# Reshaping a Minibinder Interface on a SixA Phosphatase

The target is a SixA phosphatase family protein from Nigerium; the sequence used here may be one domain of it. SixA proteins are known for removing phosphate from histidine residues.

Target sequence: MTTRTLLLMRHAEAAPSLGSDADRDLTEAGLADARLVGAWLSESIGHLDVVLCSAALRTRRTWSALQDAGVTAGRVEITPALYEASTSDLRDELAGVDDDARSVLLLGHAPGVPSLASWLVGRRGDPAALAQLDRGFPTATLARLTLTTPWNELGSGSAQLSGMRSPERF

The binder is a 68-residue minibinder whose second and third helices supply most of the contact surface.

Starting binder sequence: SEIEVGFEPMLAQLERMKAAGLGGVDDFIESLDRARRDGSEKRFRATRENLAPYIEWYAAARRARAAQ

Here is the predicted structure of the unmutated complex.
């Protein structure tokens, strides 16, 4: 059985914008949070086969902060399809990922990202991580899911929640 | 429009969920409010679709605790 890792991340804290919602940028605190998550991710996984990132500025800036902290990627897809995404939209984007990919980051928005996480894991995984998911999914939170299905066979309860990481303010 | 018909019933449901102590509800309320402000039927439908797995998540948690 091939083990695959799916990372589901909500963008870091963003400021209000006088323009469109899509143009809201990260706050200074959000940028710092993204860098901390990036440092952790760089040390734990380091390289992602595929990154699916929403086209919104705040998600792109979050991804840029992860890269600055040392995270690398094989393929990066920045797409508007993740911006106002339902769980069905997110699943469709994941279904397009090549079966050879072993690690995928989907960087998007609440409530879609946490709803997808809940659907995929059901009640399966690390008890501390499940308890964190019950409490919410703050900005810059990253959920780590482990699965053995191909990307086009994601289903309800088909993954396990192996970790949850919110930024720690040091 | 779906927003005009659905906004108040969905908000009432979300407020009940929040009062019951479910986490993450504020994200749904914010998404719903933005859909109305922007007139975005797409955002409203996505919010509604995202709510169903979230409700099932908590229902499953409650069933598991009741079975202990």

The structures and binding effects described here all come from computation; none has been measured in a laboratory.

The target site mixes several kinds of surface. Asp21, Glu84, Asp89 and Asp134 bring negative charge, while Arg10, Arg24, Arg123 and Arg135 bring positive charge. Ser86, Thr87, Ser88 and Ser115 offer polar groups, and Pro111, Trp119, Val121, Leu130 and Leu133 are greasy. Each trial makes two swaps in the incumbent, the best design so far, and a pair is carried forward only if it is predicted to improve binding.

## Trial 1: R34Q + K42E

Arg34, on the binder's helix 2, forms a salt bridge with target Asp21 but also sits near the like-charged Arg24. Lys42, on helix 3, only grazes Glu84. With both swapped, predicted binding is weaker, and the incumbent stays. Gln34 keeps a hydrogen bond to Asp21 in place of the salt bridge, and Glu42 has no steady contact. Weaker charge pairing may contribute, but the trial cannot separate the two swaps.

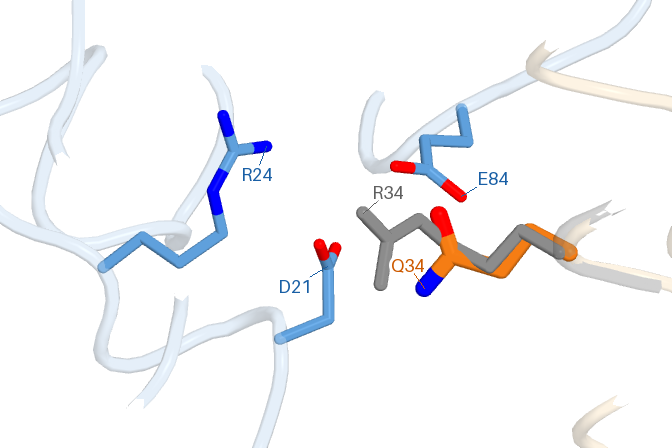
Close-up of R34Q near target residues Asp21, Arg24 and Glu84, with the old side chain gray, the new one orange and the target blue. Each close-up shows one of several predicted models, with close polar atoms joined by dashes; some don't hold up in repeat predictions, and the text doesn't count them.

## Trial 2: G23P + Y54M

Gly23 lies in a binder loop, lightly touching target Asp134 and Arg135. Tyr54, on helix 3, makes slight contact with Ser115. The double swap is predicted to bind more tightly and becomes the new incumbent. Pro23 now packs against Arg135 and Gly136, while Met54 lightly touches Pro114, Ser115 and Ser118. Proline's added bulk and rigidity may help the loop, though Met54 could share the credit.

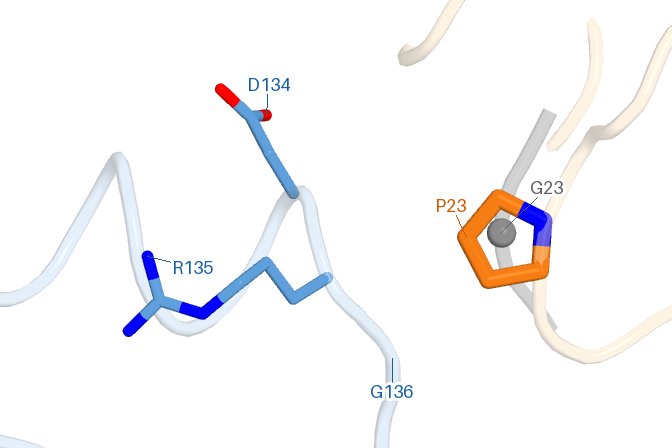
Close-up of G23P beside target residues Asp134, Arg135 and Gly136.

## Trial 3: D38E + Y58F

Asp38, on helix 2, has no steady target contact. Tyr58, on helix 3, packs against Asp134 and hydrogen-bonds to its backbone. Predicted affinity is about the same after the swaps, so the incumbent stays. Glu38 remains without a steady contact, and Phe58, lacking the hydroxyl, only brushes Asp134. Binder Arg34 gains a salt bridge with Glu84, which may offset the lost hydrogen bond.

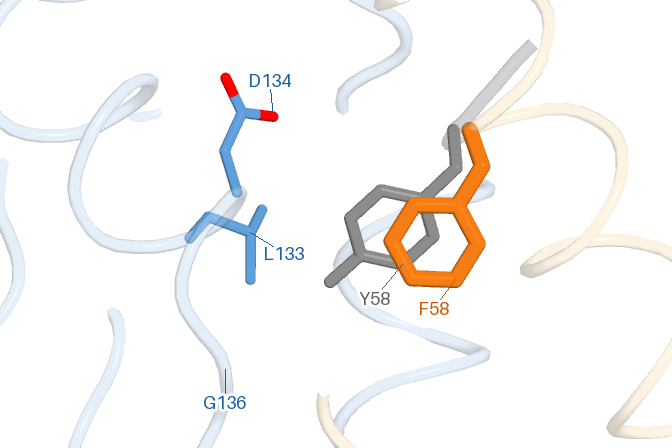
Close-up of Y58F near target residues Leu133, Asp134 and Gly136.

## Trial 4: R43K + K42D

In the incumbent, Lys42 hydrogen-bonds to the backbone of target Tyr83. Its neighbor Arg43 forms salt bridges with Asp21 and Glu84 and a hydrogen bond to Tyr83. Changing both leaves predicted binding essentially level, and neither swap is kept. Asp42 loses its steady contact, whereas Lys43 holds on to Glu84 through a salt bridge. Keeping a positive charge at position 43 may explain part of this tolerance, helped by a new salt bridge from Arg34 to Glu84.

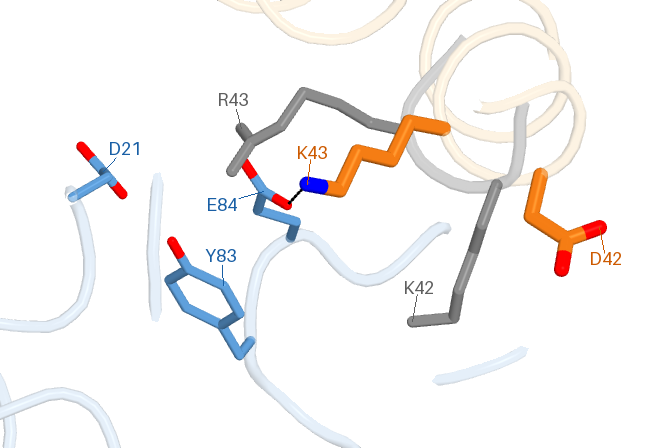
Close-up of R43K and K42D near target residues Asp21, Tyr83 and Glu84.

## Trial 5: K42R + N50Y

Lys42 again starts with its hydrogen bond to the Tyr83 backbone. Asn50, in the middle of helix 3, packs among target Ser86, Pro111 and Ser115, and its side chain hydrogen-bonds to the backbone of Ala85 and Thr87. The pair is expected to reduce affinity greatly, so the incumbent stands. The model does not place this variant reliably, so its new contacts cannot be read. Tyrosine is much larger than asparagine, and a poor fit at position 50 is a plausible cause.

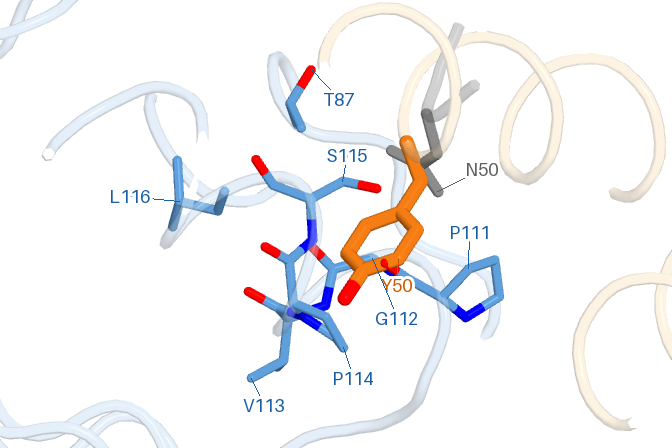
Close-up of N50Y, laid onto the earlier design's pose, with target residues Thr87, Pro111, Gly112, Val113, Pro114, Ser115 and Leu116.

## Trial 6: R43V + E49Q

Here Arg43 gives up its place beside Asp21, Tyr83 and Glu84. Glu49, on the same helix, hydrogen-bonds to target Ser86 and Ser88. The computed effect is close to neutral, and the incumbent is unchanged. Val43 still packs against Glu84, and Gln49 keeps Ser86 but loses Ser88. Arg34 picks up a salt bridge with Glu84, which may compensate for some of the polar contacts lost.

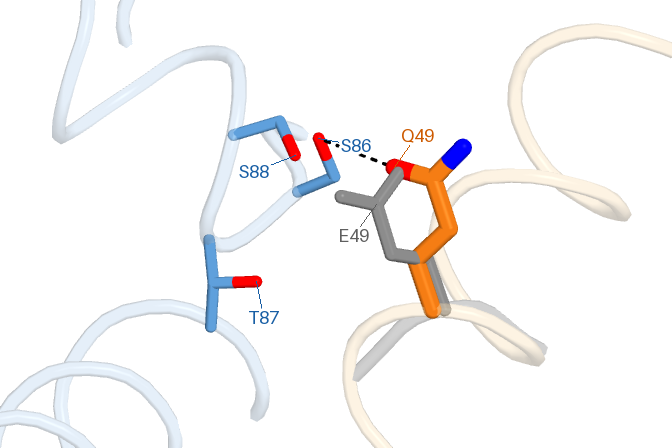
Close-up of E49Q near target residues Ser86, Thr87 and Ser88.

## Trial 7: F28W + S31G

Phe28 and Ser31, both on helix 2, pack against target Pro111. Swapping them makes predicted binding far weaker; the design is not carried forward. Trp28 still reaches Pro111, but Gly31 does not, and binder Asn50 no longer packs on Ser115. The larger tryptophan may disturb the fit, or the lost serine side chain may matter; the trial cannot say which.

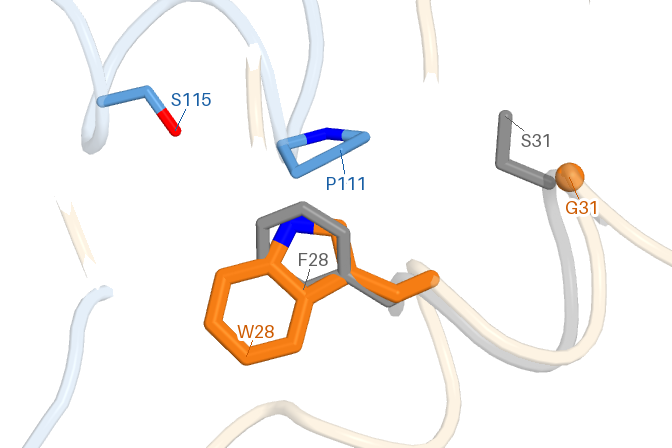
Close-up of F28W and S31G near target residues Pro111 and Ser115.

## Trial 8: F28Q + R34Q

Phe28 returns to the test, this time alongside Arg34 and its salt bridge with Asp21. This variant is predicted to bind much more weakly, leaving the incumbent in place. Gln28 packs on Pro111 and adds a hydrogen bond to Ser115, while Gln34 barely reaches Asp21. The whole binder also shifts, and Asp27 loses its salt bridge with target Arg10. Replacing an aromatic side chain with a polar one may suit Pro111 poorly, but the shift blurs any single cause.

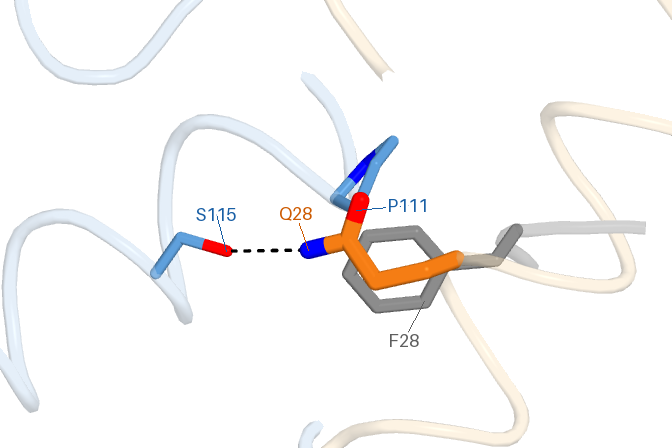
Close-up of F28Q near target residues Pro111 and Ser115.

## Trial 9: F28L + Y58R

Phe28's packing on Pro111 is now tested with a smaller greasy side chain, while Tyr58 gives up its contacts with Asp134. The two swaps together are expected to reduce affinity, and the incumbent remains. Leu28 still packs on Pro111, but Arg58 finds no steady partner despite the acidic Asp134 nearby. The loss of contact at position 58 and the loss of the aromatic ring at 28 are both possible contributors.

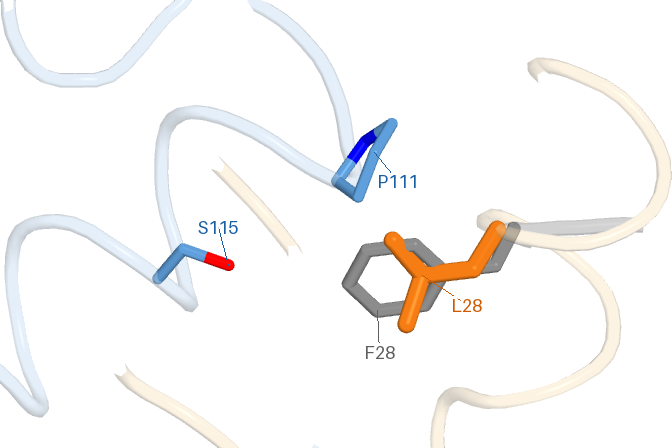
Close-up of F28L near target residues Pro111 and Ser115.

## Trial 10: P23V + R34D

Pro23 packs on Arg135 and Gly136, and Arg34 pairs with Asp21. Predicted binding hardly moves when both change, so the incumbent is retained. Val23 keeps Arg135 but not Gly136, and Asp34 now faces Asp21 with the same charge. That repulsion would be expected to hurt, and the contacts do not explain why the prediction stays level.

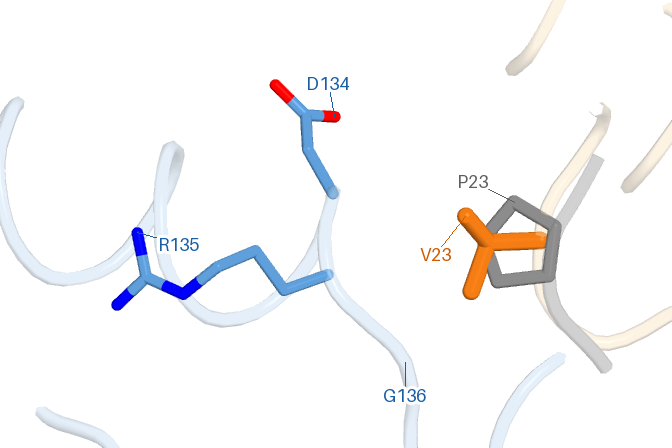
Close-up of P23V near target residues Asp134, Arg135 and Gly136.

## Trial 11: D27A + E49Q

Asp27, on helix 2, forms a salt bridge with target Arg10 and packs on Ala110; Glu49 hydrogen-bonds to Ser86 and Ser88. Removing both acids is predicted to make little difference, and the incumbent carries on. Ala27 still packs on Ala110, and Gln49 still hydrogen-bonds to Ser86. These surviving contacts may be enough to preserve the predicted fit.

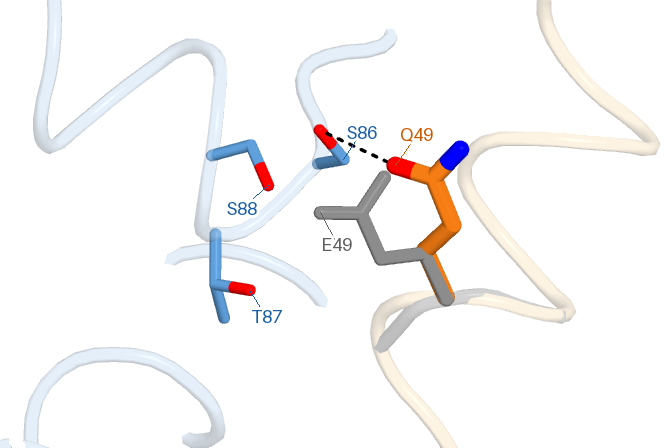
Close-up of E49Q near target residues Ser86, Thr87 and Ser88.

## Trial 12: D27L + N50Y

Asp27's salt bridge with Arg10 is removed again, now together with Asn50's polar contacts around Ala85, Thr87 and Ser115. The computed binding is much weaker, and the incumbent holds. No reliable placement emerges, so the new contacts are unknown. As in trial 5, tyrosine's bulk at position 50 is a likely suspect, although D27L may add to the loss.

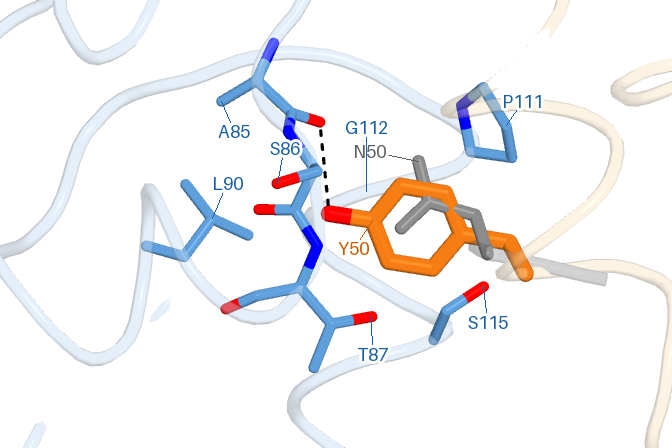
Close-up of N50Y near target residues Ala85, Ser86, Thr87, Leu90, Pro111, Gly112 and Ser115.

## Trial 13: P53D + Y58F

Pro53, on helix 3, packs on target Ser115 and Trp119, while Tyr58 contacts Asp134. This pair is predicted to bind more weakly, and the incumbent is kept. Asp53 gains a hydrogen bond to Thr87 but loses its packing on Trp119; Phe58 has no steady contact. Since Y58F was tolerated in trial 3, placing a charged group near greasy Trp119 is the likelier problem.

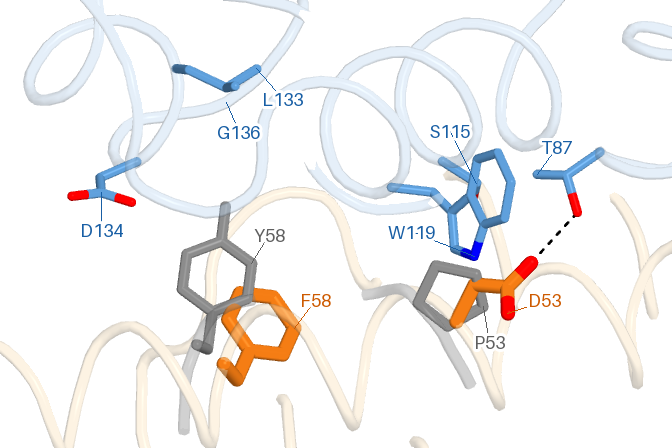
Close-up of P53D and Y58F near target residues Thr87, Ser115, Trp119, Leu133, Asp134 and Gly136.

## Trial 14: R43Q + N50M

Arg43 starts with salt bridges to Asp21 and Glu84, and Asn50 with its hydrogen bonds to the Ala85 and Thr87 backbone. Together the swaps are expected to reduce affinity sharply; the incumbent does not change. The variant has no dependable predicted pose. Methionine cannot replace asparagine's side-chain hydrogen bonds, which may account for much of the loss.

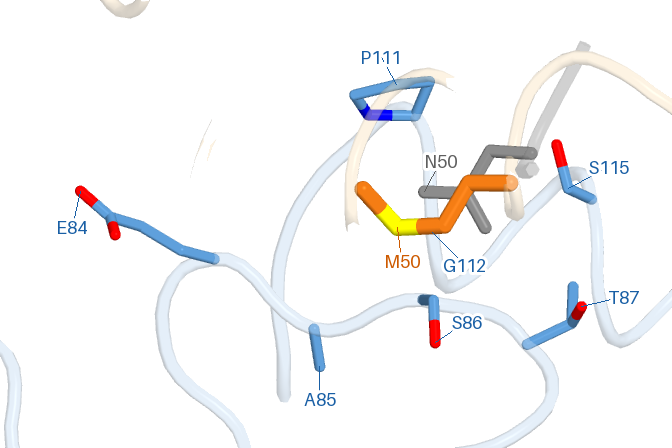
Close-up of N50M, laid onto the earlier design's pose, near target residues Glu84, Ala85, Ser86, Thr87, Pro111, Gly112 and Ser115.

## Trial 15: R34E + N50D

Arg34's salt bridge with Asp21 and Asn50's polar network are both altered here. Predicted binding is weaker, so neither swap is adopted. Glu34 sits near like-charged Asp21. Asp50 still hydrogen-bonds to Thr87, but loses the Ala85 backbone and its packing on Pro111. Asparagine's neutral amide may suit this spot better than a charged acid, though R34E could also contribute.

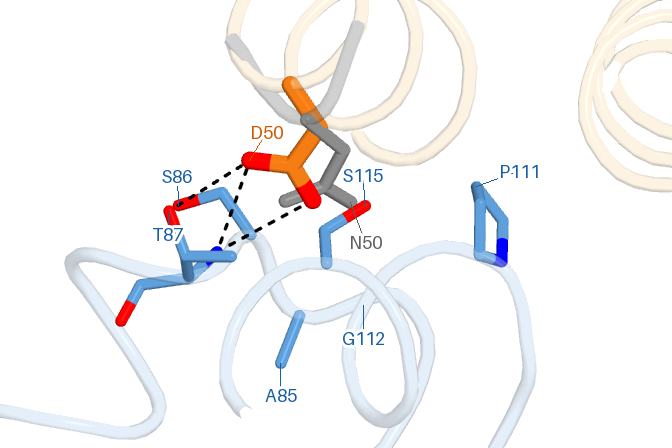
Close-up of N50D near target residues Ala85, Ser86, Thr87, Pro111, Gly112 and Ser115.

## Trial 16: R43Q + P53I

Arg43 gives up its charge beside Asp21 and Glu84, and Pro53 its packing on Ser115 and Trp119. The combination is predicted to bind more tightly and takes over as the incumbent. Gln43 hydrogen-bonds to Glu84, while Ile53 packs on Thr87 as well as Ser115 and Trp119. The larger greasy side chain at position 53 may drive the gain, but R43Q is not ruled out.

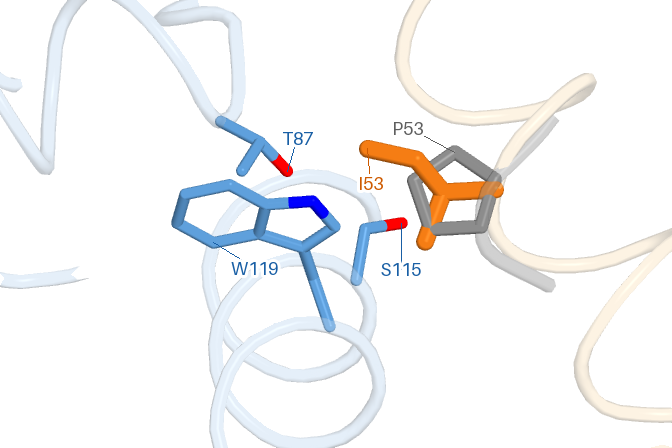
Close-up of P53I near target residues Thr87, Ser115 and Trp119.

## Trial 17: F28I + I53P

Phe28 packs on Pro111, and Ile53 on Thr87, Ser115 and Trp119. Changing both makes predicted binding weaker, and the incumbent stays. Ile28 still touches Pro111, but Pro53 loses Thr87. Some contacts return elsewhere, including Tyr58's hydrogen bond to the Asp134 backbone, without rescuing the prediction. Loss of the aromatic ring at 28 and of greasy surface at 53 could each play a part.

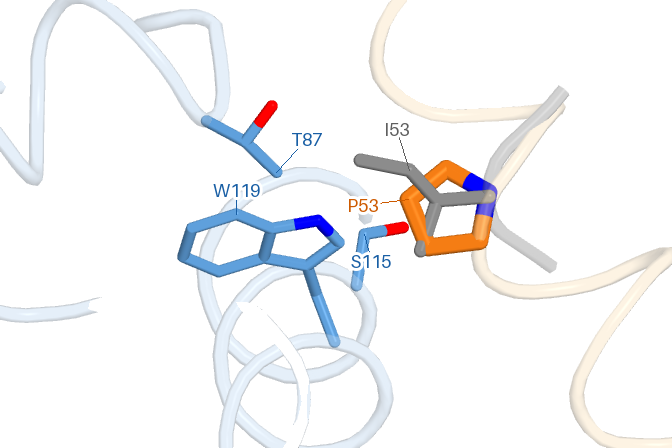
Close-up of I53P near target residues Thr87, Ser115 and Trp119.

## The overall best design

The best design is the incumbent from trial 16, which combines G23P, Y54M, R43Q and P53I. It is predicted to bind far more tightly than the starting binder.

Final binder sequence: SEIEVGFEPMLAQLERMKAAGLPGVDDFIESLDRARRDGSEKQFRATRENLAIMIEWYAAARRARAAQ

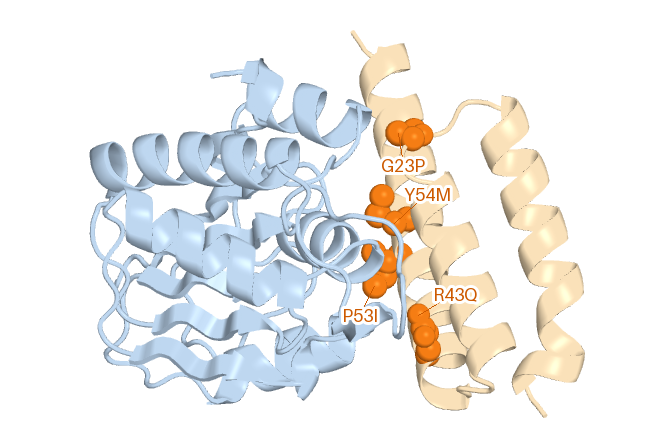
The whole final complex, with the target pale blue, the binder pale orange and the side chains that differ from the start shown as orange spheres.

## What this target wants from a binder

The predictions favor asparagine at position 50, where it meets the Ala85 to Thr87 stretch and Ser115. Tyrosine, methionine and aspartate all came with losses, although always beside another swap. The safest course is to keep this small, neutral, polar side chain and avoid bulk or charge.

Phenylalanine is favored at position 28, against Pro111. Tryptophan, glutamine, leucine and isoleucine each appeared in weaker pairs, even though all still touched that proline, so contact alone is not a sufficient guide.

At position 53, near Thr87 and Trp119, a greasy side chain looks best, with isoleucine in the strongest design and aspartate in a weaker one. In the loop, proline at 23 belongs to a favorable pair, but valine also appeared without a clear loss.

The charged rim is more forgiving. Position 43 can contact Glu84 through lysine, valine or glutamine, and Glu49 can become glutamine with little predicted cost. Arg34 makes sensible salt bridges with Asp21 and Glu84, yet its replacements gave mixed results, so it is reasonable to keep but not proven essential. The broad lesson is to protect the polar center and the greasy contacts first, then adjust charge at the edge.